The starting design is a nanobody that rests its three CDR loops and a little of its framework against the thioredoxin domain of Plasmodium falciparum Thioredoxin 2. All structures and binding outcomes described here are computational predictions, and none has been measured in the laboratory.

Target sequence: LRMFKKVPRLQQNGSNIINGVNMKNTVIVLYFFAKWCQACTMQSTEMDKLQKYYGKRIYLLKVDLDKNESLARKFSVKSLPTIILLKNKTMLARKDHFVSSNDLIALIKKHL

Starting nanobody: QVQLQESGGGLVQPGGSLRLSCAASGFIFSNSGMNWVRQAPEKGLEWVSAILRKGGLTYYKDSVKGRFTVSRDNAKNTLYLQMNSLKPEDAAQYYCAKYDPTNYLGIKYRGQGTQVTVSS

Folding the sequences together gives this model.
Amino acid sequence: LRMFKKVPRLQQNGSNIINGVNMKNTVIVLYFFAKWCQACTMQSTEMDKLQKYYGKRIYLLKVDLDKNESLARKFSVKSLPTIILLKNKTMLARKDHFVSSNDLIALIKKHL
Amino acid sequence: QVQLQESGGGLVQPGGSLRLSCAASGFIFSNSGMNWVRQAPEKGLEWVSAILRKGGLTYYKDSVKGRFTVSRDNAKNTLYLQMNSLKPEDAAQYYCAKYDPTNYLGIKYRGQGTQVTVSS
Repeated sequence: LRMFKKVPRLQQNGSNIINGVNMKNTVIVLYFFAKWCQACTMQSTEMDKLQKYYGKRIYLLKVDLDKNESLARKFSVKSLPTIILLKNKTMLARKDHFVSSNDLIALIKKHL
Repeated sequence: QVQLQESGGGLVQPGGSLRLSCAASGFIFSNSGMNWVRQAPEKGLEWVSAILRKGGLTYYKDSVKGRFTVSRDNAKNTLYLQMNSLKPEDAAQYYCAKYDPTNYLGIKYRGQGTQVTVSS
């Protein structure tokens, strides 16, 4: 059966545009966090390692839950940390708990 | 001049319920996420629950999920915590807090707190 559903559009300013940049064929990593989330301290360290490993080959978007309610609702973010991998508006993977940088690196490698 | 005033604490038996309230002033309440945190004697400050500014998204520490319900009334500038099935480990001073992403645990302001005691 299908492993991924079509995700809600990344929002507000257009389908393929995030912060004015066209993200066609780029792996986008949405990392939802908040300061009250204890596990997010460890996850943020892992996200820094991920960014260092891939550099410009990924686009990491760190999303503070309290400032981005509409985006959190669109992705049904019900726990933190939540990491979502997207490419061309398609969800590649979703993790609703802590995940190591090594696991994310391996997961993203499948889609580069 | 952020002001937060907690109320509704008290003494209950295990399995009992309490409803905490937090009156807020000095900021635009509907533009801020709110949290409940607690502190037991000789323990650090512990996050309990968060609610986003529109009230539609709520989050809970695992140990209280299913027993506690956070809510808000933005017209009344009031935050609530309904606590059901209370356990001795829930006994603590409870504080409401305005979320601020620049501070530890996102807490910049909190009230004086309200005491919850669960007698066995």

Numbering runs sequentially along each chain and follows no antibody scheme. The target's Trp36 lies against the binder's Asn35, Trp47, Ala50, Tyr59 and Tyr99. In CDR2, Leu52, Lys54 and Leu57 meet the target's surface from Leu65 to Ala72, while Tyr59 hydrogen-bonds to the backbone of target Val77. CDR3 reaches the target's Lys35, Asp64, Asp66 and Lys67. Each design is made from the best so far, called the current lead, and compared with it.

## Design 1: G33T

Gly33, in CDR1, only grazes the target's Asp66. With threonine in its place, computed binding is about the same, and the starting design remains the lead.

Thr33 lies against target Trp36 and hydrogen-bonds to Asp66. Other contacts disappear, including the bond from binder Tyr99 to the backbone of target Lys35, so gains and losses may cancel.

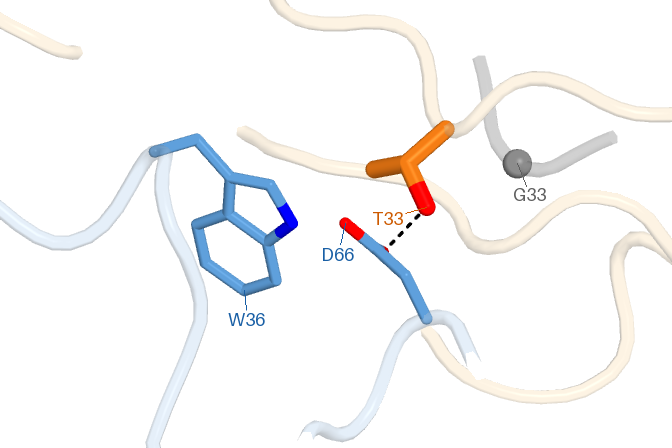
G33T beside target Trp36 and Asp66, with the old side chain in gray, the new one in orange and target residues in blue. Throughout, dashed lines are the polar contacts of just the one model drawn; the text goes by what most predictions agree on, which may be fewer bonds.

## Design 2: Y99D

Tyr99, in CDR3, contacts the target's Lys35, Trp36 and Asp66, and hydrogen-bonds to Asp64 and the Lys35 backbone. Aspartate brings a large predicted loss and is not kept.

The nanobody can no longer be placed reliably on the target. Removing a broad ring and setting a negative charge near the target's aspartates could both contribute.

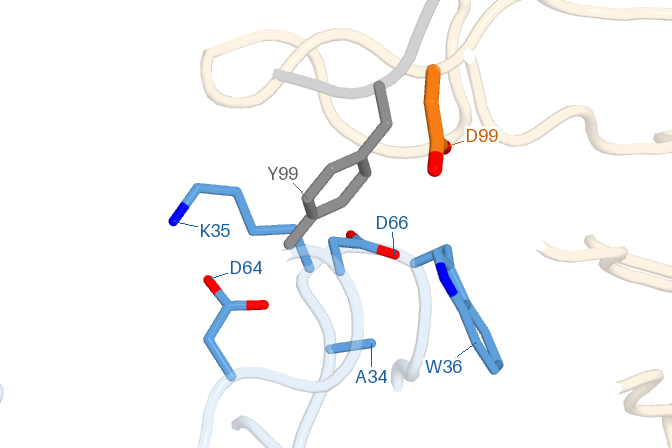
Y99D with target Lys35, Trp36, Asp64 and Asp66.

## Design 3: N103E

Asn103, in CDR3, sits at the rim of the interface, just brushing target Lys35. The modelled interaction gets slightly stronger with glutamate, and this design becomes the current lead.

Glu103 also makes little contact with the lysine, and binder Asn35 eases away from target Trp36. The contacts do not explain the gain, though longer-range attraction between opposite charges is plausible.

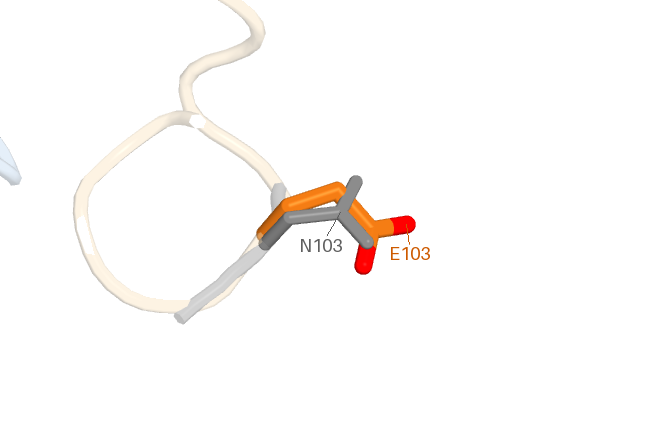
N103E, with no target residue near enough to draw.

## Design 4: N35D

The binder's Asn35, in CDR1, now only skims target Trp36. Changing it to aspartate is computed to be highly unfavorable, so asparagine stays.

No dependable bound arrangement emerges. The side chains are nearly the same size, which points to charge: a carboxylate is costly to take out of water beside a largely nonpolar ring.

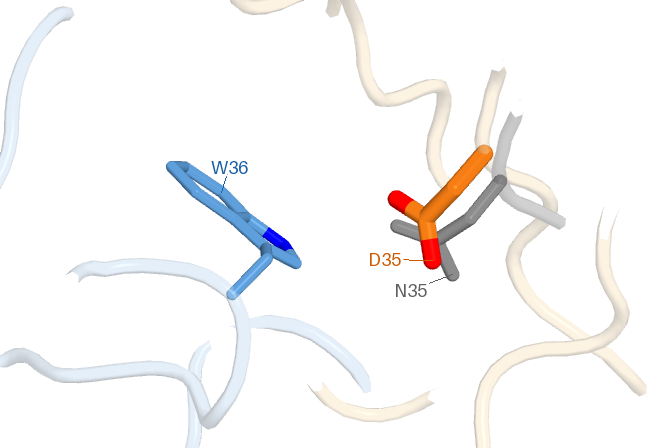
N35D beside target Trp36.

## Design 5: P101D

Pro101, in CDR3, rests against target Lys67. The predicted effect of aspartate is about neutral, and the current lead stands.

Asp101 forms salt bridges with the target's Lys35 and Lys67. Meanwhile binder Tyr99 loses its hydrogen bonds, and binder Lys54 loses its backbone bond to target Glu69. The new charge pairs may merely repay those losses.

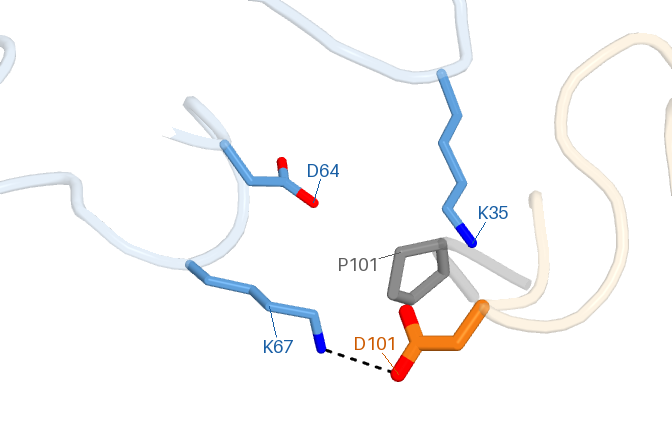
P101D with target Lys35, Asp64 and Lys67.

## Design 6: L57E and Y99F

In the current lead, Leu57 of CDR2 lies against target Glu69, while binder Tyr99 retains its original contacts. Making the first acidic and removing the hydroxyl from the second sends computed binding sharply down. Neither change is kept.

The placement of the nanobody becomes uncertain. Glu57 may repel target Glu69, and phenylalanine cannot make tyrosine's side-chain hydrogen bonds, but this design cannot separate the effects.

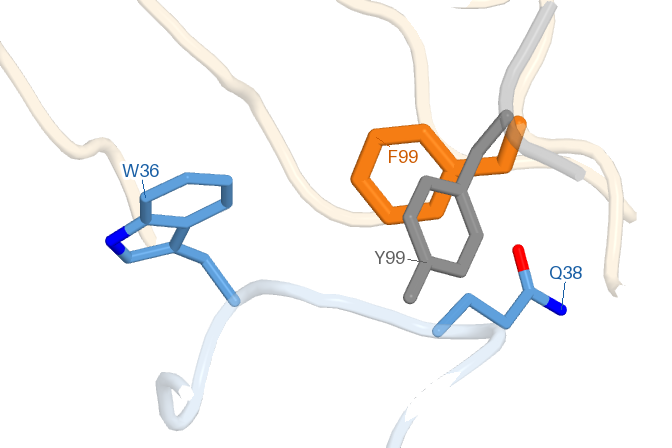
Y99F with target Trp36 and Gln38, the old binder superimposed on the new pose.

## Design 7: P101D and L105D

These CDR3 changes replace Pro101, which contacts target Lys67, and Leu105, which lightly meets target Lys35 and Trp36. Computed binding hardly moves, and the lead is unchanged.

Asp101 bonds through backbone to the target's Lys35 and Lys67, without the earlier salt bridges, and Asp105 finds no lasting partner. Binder Leu52 leaves target Leu65 and some existing hydrogen bonds go, again suggesting an even exchange.

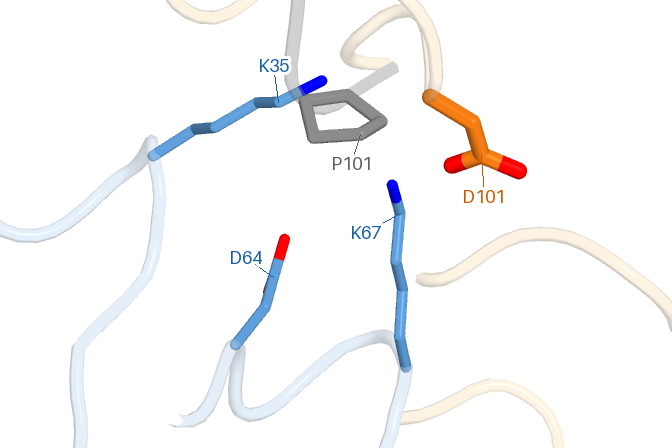
P101D in this paired change, with target Lys35, Asp64 and Lys67.

## Design 8: L57W

Binder Leu57, lying against target Glu69, becomes tryptophan. The modelled interaction gets much weaker, so leucine is retained.

There is no trustworthy pose from which to read contacts. The bulky ring may simply not fit against the target's helix.

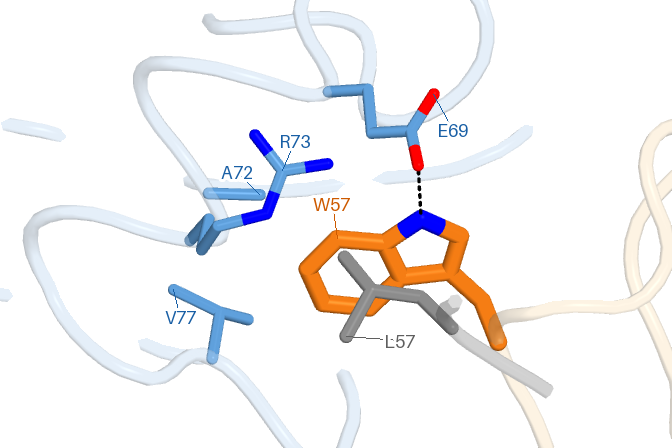
L57W with target Glu69, Ala72, Arg73 and Val77.

## Design 9: Y99L

Leucine replaces binder Tyr99, which spans the target's Lys35, Trp36, Asp64 and Asp66. The predicted effect is strongly negative, and the change is dropped.

The nanobody finds no well-defined position. Since an uncharged replacement also fares badly, charge alone is unlikely to explain this position's sensitivity. Tyrosine's reach, flat ring or hydroxyl probably matters.

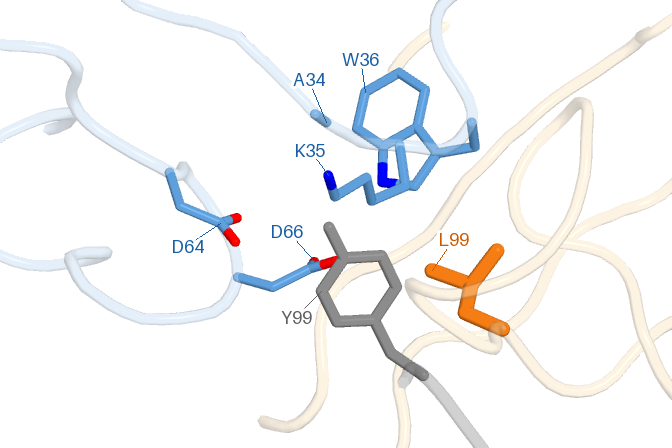
Y99L with target Lys35, Trp36, Asp64 and Asp66.

## Design 10: G33T and K54S

Binder Gly33 has only a glancing contact with target Asp66. Lys54, in CDR2, lies against target Glu69 and bonds to it through backbone. Together the changes give a large predicted gain, and both join N103E in the current lead.

Thr33 hydrogen-bonds to target Asp66. Ser54 keeps the backbone bond to target Glu69 and adds one from its hydroxyl, and the backbone of binder Arg53 joins in. Binder Leu57 gains contact with target Arg73.

A small polar residue may let CDR2 settle around the glutamate. G33T alone was neutral in the starting design, but K54S is not tested alone, so the gain could come from serine or from the combination.

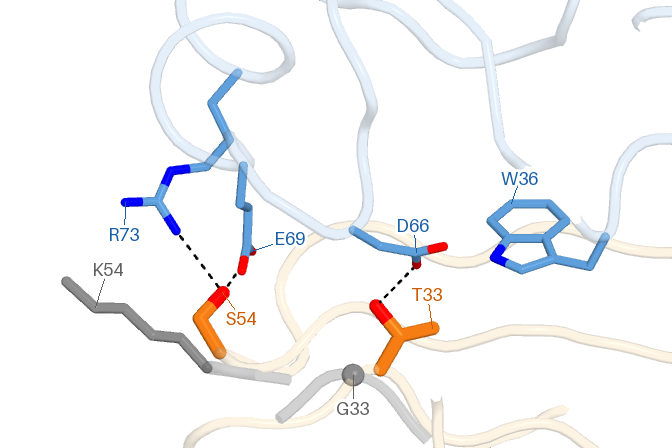
K54S and G33T with target Trp36, Asp66, Glu69 and Arg73.

## Design 11: L105G

In the current lead, the backbone of binder Leu105 hydrogen-bonds to that of target Trp36. Glycine leaves the modelled interaction about as strong as before and is not adopted.

Gly105 holds no persistent contact and CDR2 loses backbone bonds to target Glu69, while binder Tyr99 gains contact with target Trp36. Such new packing may compensate, and the leucine side chain appears dispensable.

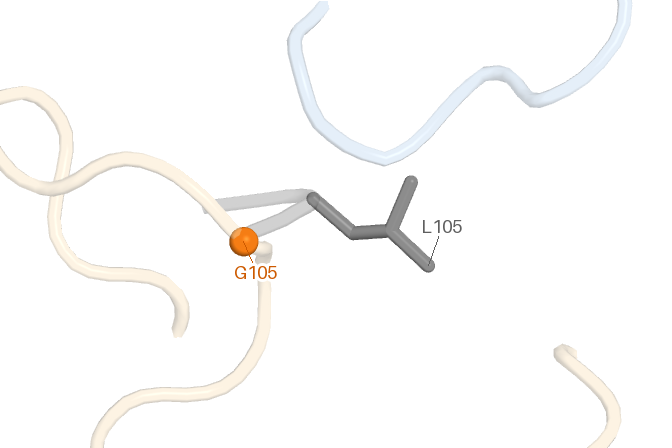
L105G, with the old binder superimposed on the new pose and no target residue near enough to draw.

## Design 12: R53Y

Arg53, in CDR2, bonds to target Glu69 through its backbone. With tyrosine here, computed binding goes down steeply, and arginine stays.

Tyr53 preserves that bond and also lies against the glutamate, so the contacts do not account for the loss. Removing a positive charge near an acidic patch is one possible cause.

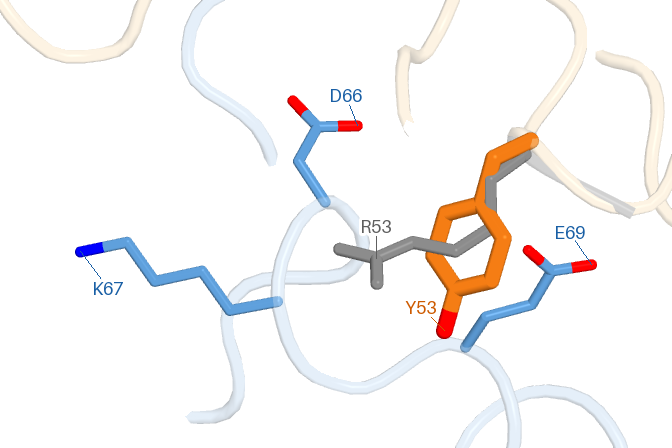
R53Y with target Asp66, Lys67 and Glu69.

## Design 13: G55K

Gly55, in CDR2, makes only faint contact with target Glu69. Lysine is computed to be unfavorable and is not carried forward.

Lys55 has no stable partner. Binder Arg53 gains a salt bridge to target Glu69, but binder Leu57 leaves the target's Ala72 and Arg73. Glycine may permit a loop shape that keeps this leucine seated.

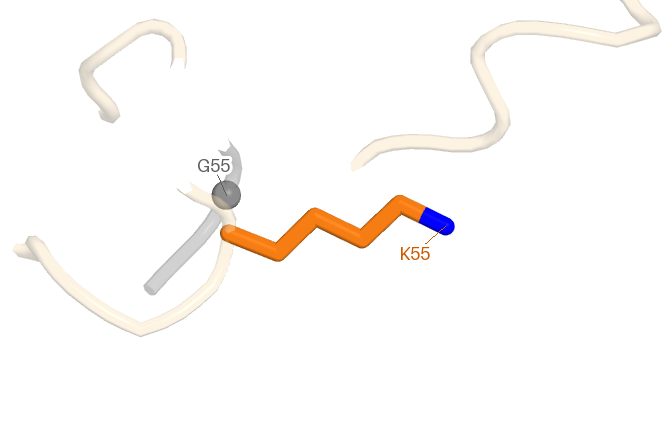
G55K, with no target residue within drawing range.

## Design 14: N35M

Binder Asn35 lies against target Trp36 again in the current lead. Computed binding goes up with methionine, and this design takes the lead.

Met35 keeps the contact, binder Tyr99 regains its own with Trp36, and binder Glu103 adds a backbone hydrogen bond to target Lys35. A flexible nonpolar side chain probably suits the tryptophan ring, which also fits the loss with aspartate.

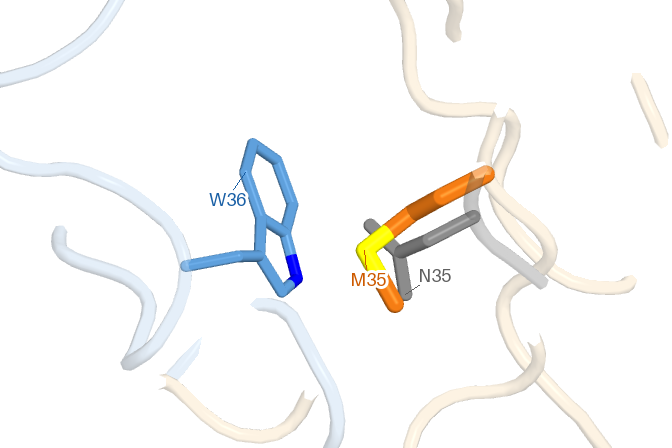
N35M beside target Trp36.

## Design 15: Y99T and I107V

In CDR3, Tyr99 contacts the target's Lys35, Trp36 and Asp66, while Ile107 scarcely reaches Trp36. Shortening both produces a large predicted loss, and the current lead stands.

Thr99 only brushes the target and Val107 has no regular contact. Binder Thr33 also comes away from target Trp36. Losing the tyrosine is the likelier cause, given the single changes at that position, but I107V may contribute.

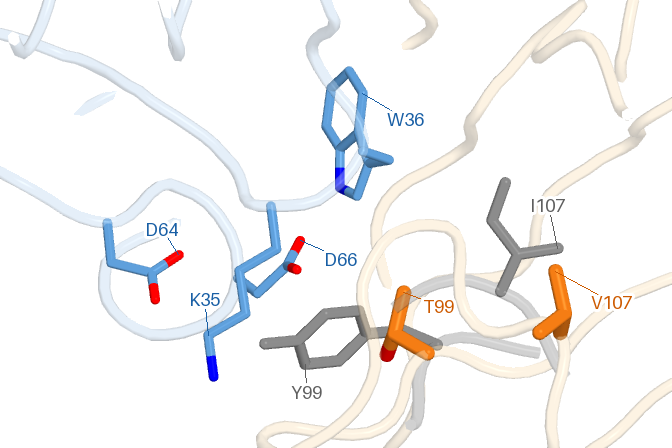
Y99T and I107V with target Lys35, Trp36, Asp64 and Asp66.

## What the predictions favor

The best design overall is design 14, carrying G33T, N35M, K54S and N103E. Its computed binding is much stronger than that of the starting design, and its interface is predicted with moderate confidence.

Final sequence: QVQLQESGGGLVQPGGSLRLSCAASGFIFSNSTMMWVRQAPEKGLEWVSAILRSGGLTYYKDSVKGRFTVSRDNAKNTLYLQMNSLKPEDAAQYYCAKYDPTEYLGIKYRGQGTQVTVSS

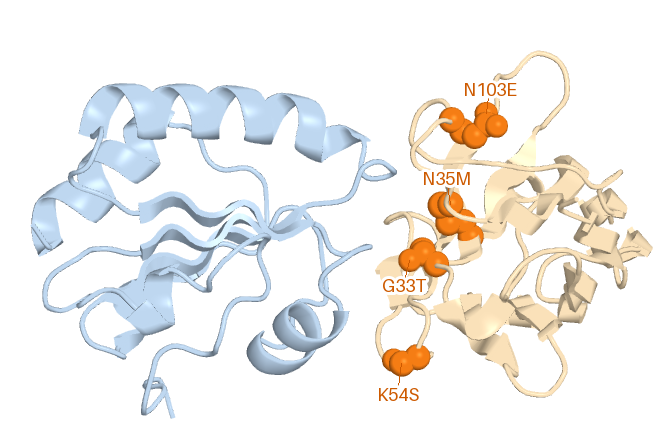
The whole final complex, with the target in pale blue, the binder in pale orange and side chains that differ from the start as orange spheres.

The predictions favor a mostly nonpolar surround for target Trp36, supplied by the binder's Met35, Trp47, Ala50, Tyr59 and Tyr99, with Thr33 at its edge bonding to target Asp66. Binder position 35 prefers methionine to asparagine or aspartate. Position 99 favors tyrosine, whose packing persists even after its hydrogen bonds are gone. Binder Trp47, Ala50, Leu52 and Tyr59 are never varied, so their roles rest on modelled contacts alone.

Around target Glu69, the favored CDR2 offers hydrogen-bond donors and a nearby positive charge: arginine at 53, serine at 54 (tested together with Thr33), glycine at 55 and a moderately sized leucine at 57 against the helix.

The predictions argue against an acid at binder position 35, replacing Tyr99, tyrosine at 53, lysine at 55 and tryptophan at 57. CDR3 positions 101, 103 and 105 tolerate acidic residues but offer at most a slight predicted gain. A new contact there, even a salt bridge, has to be weighed against what the rest of the interface gives up.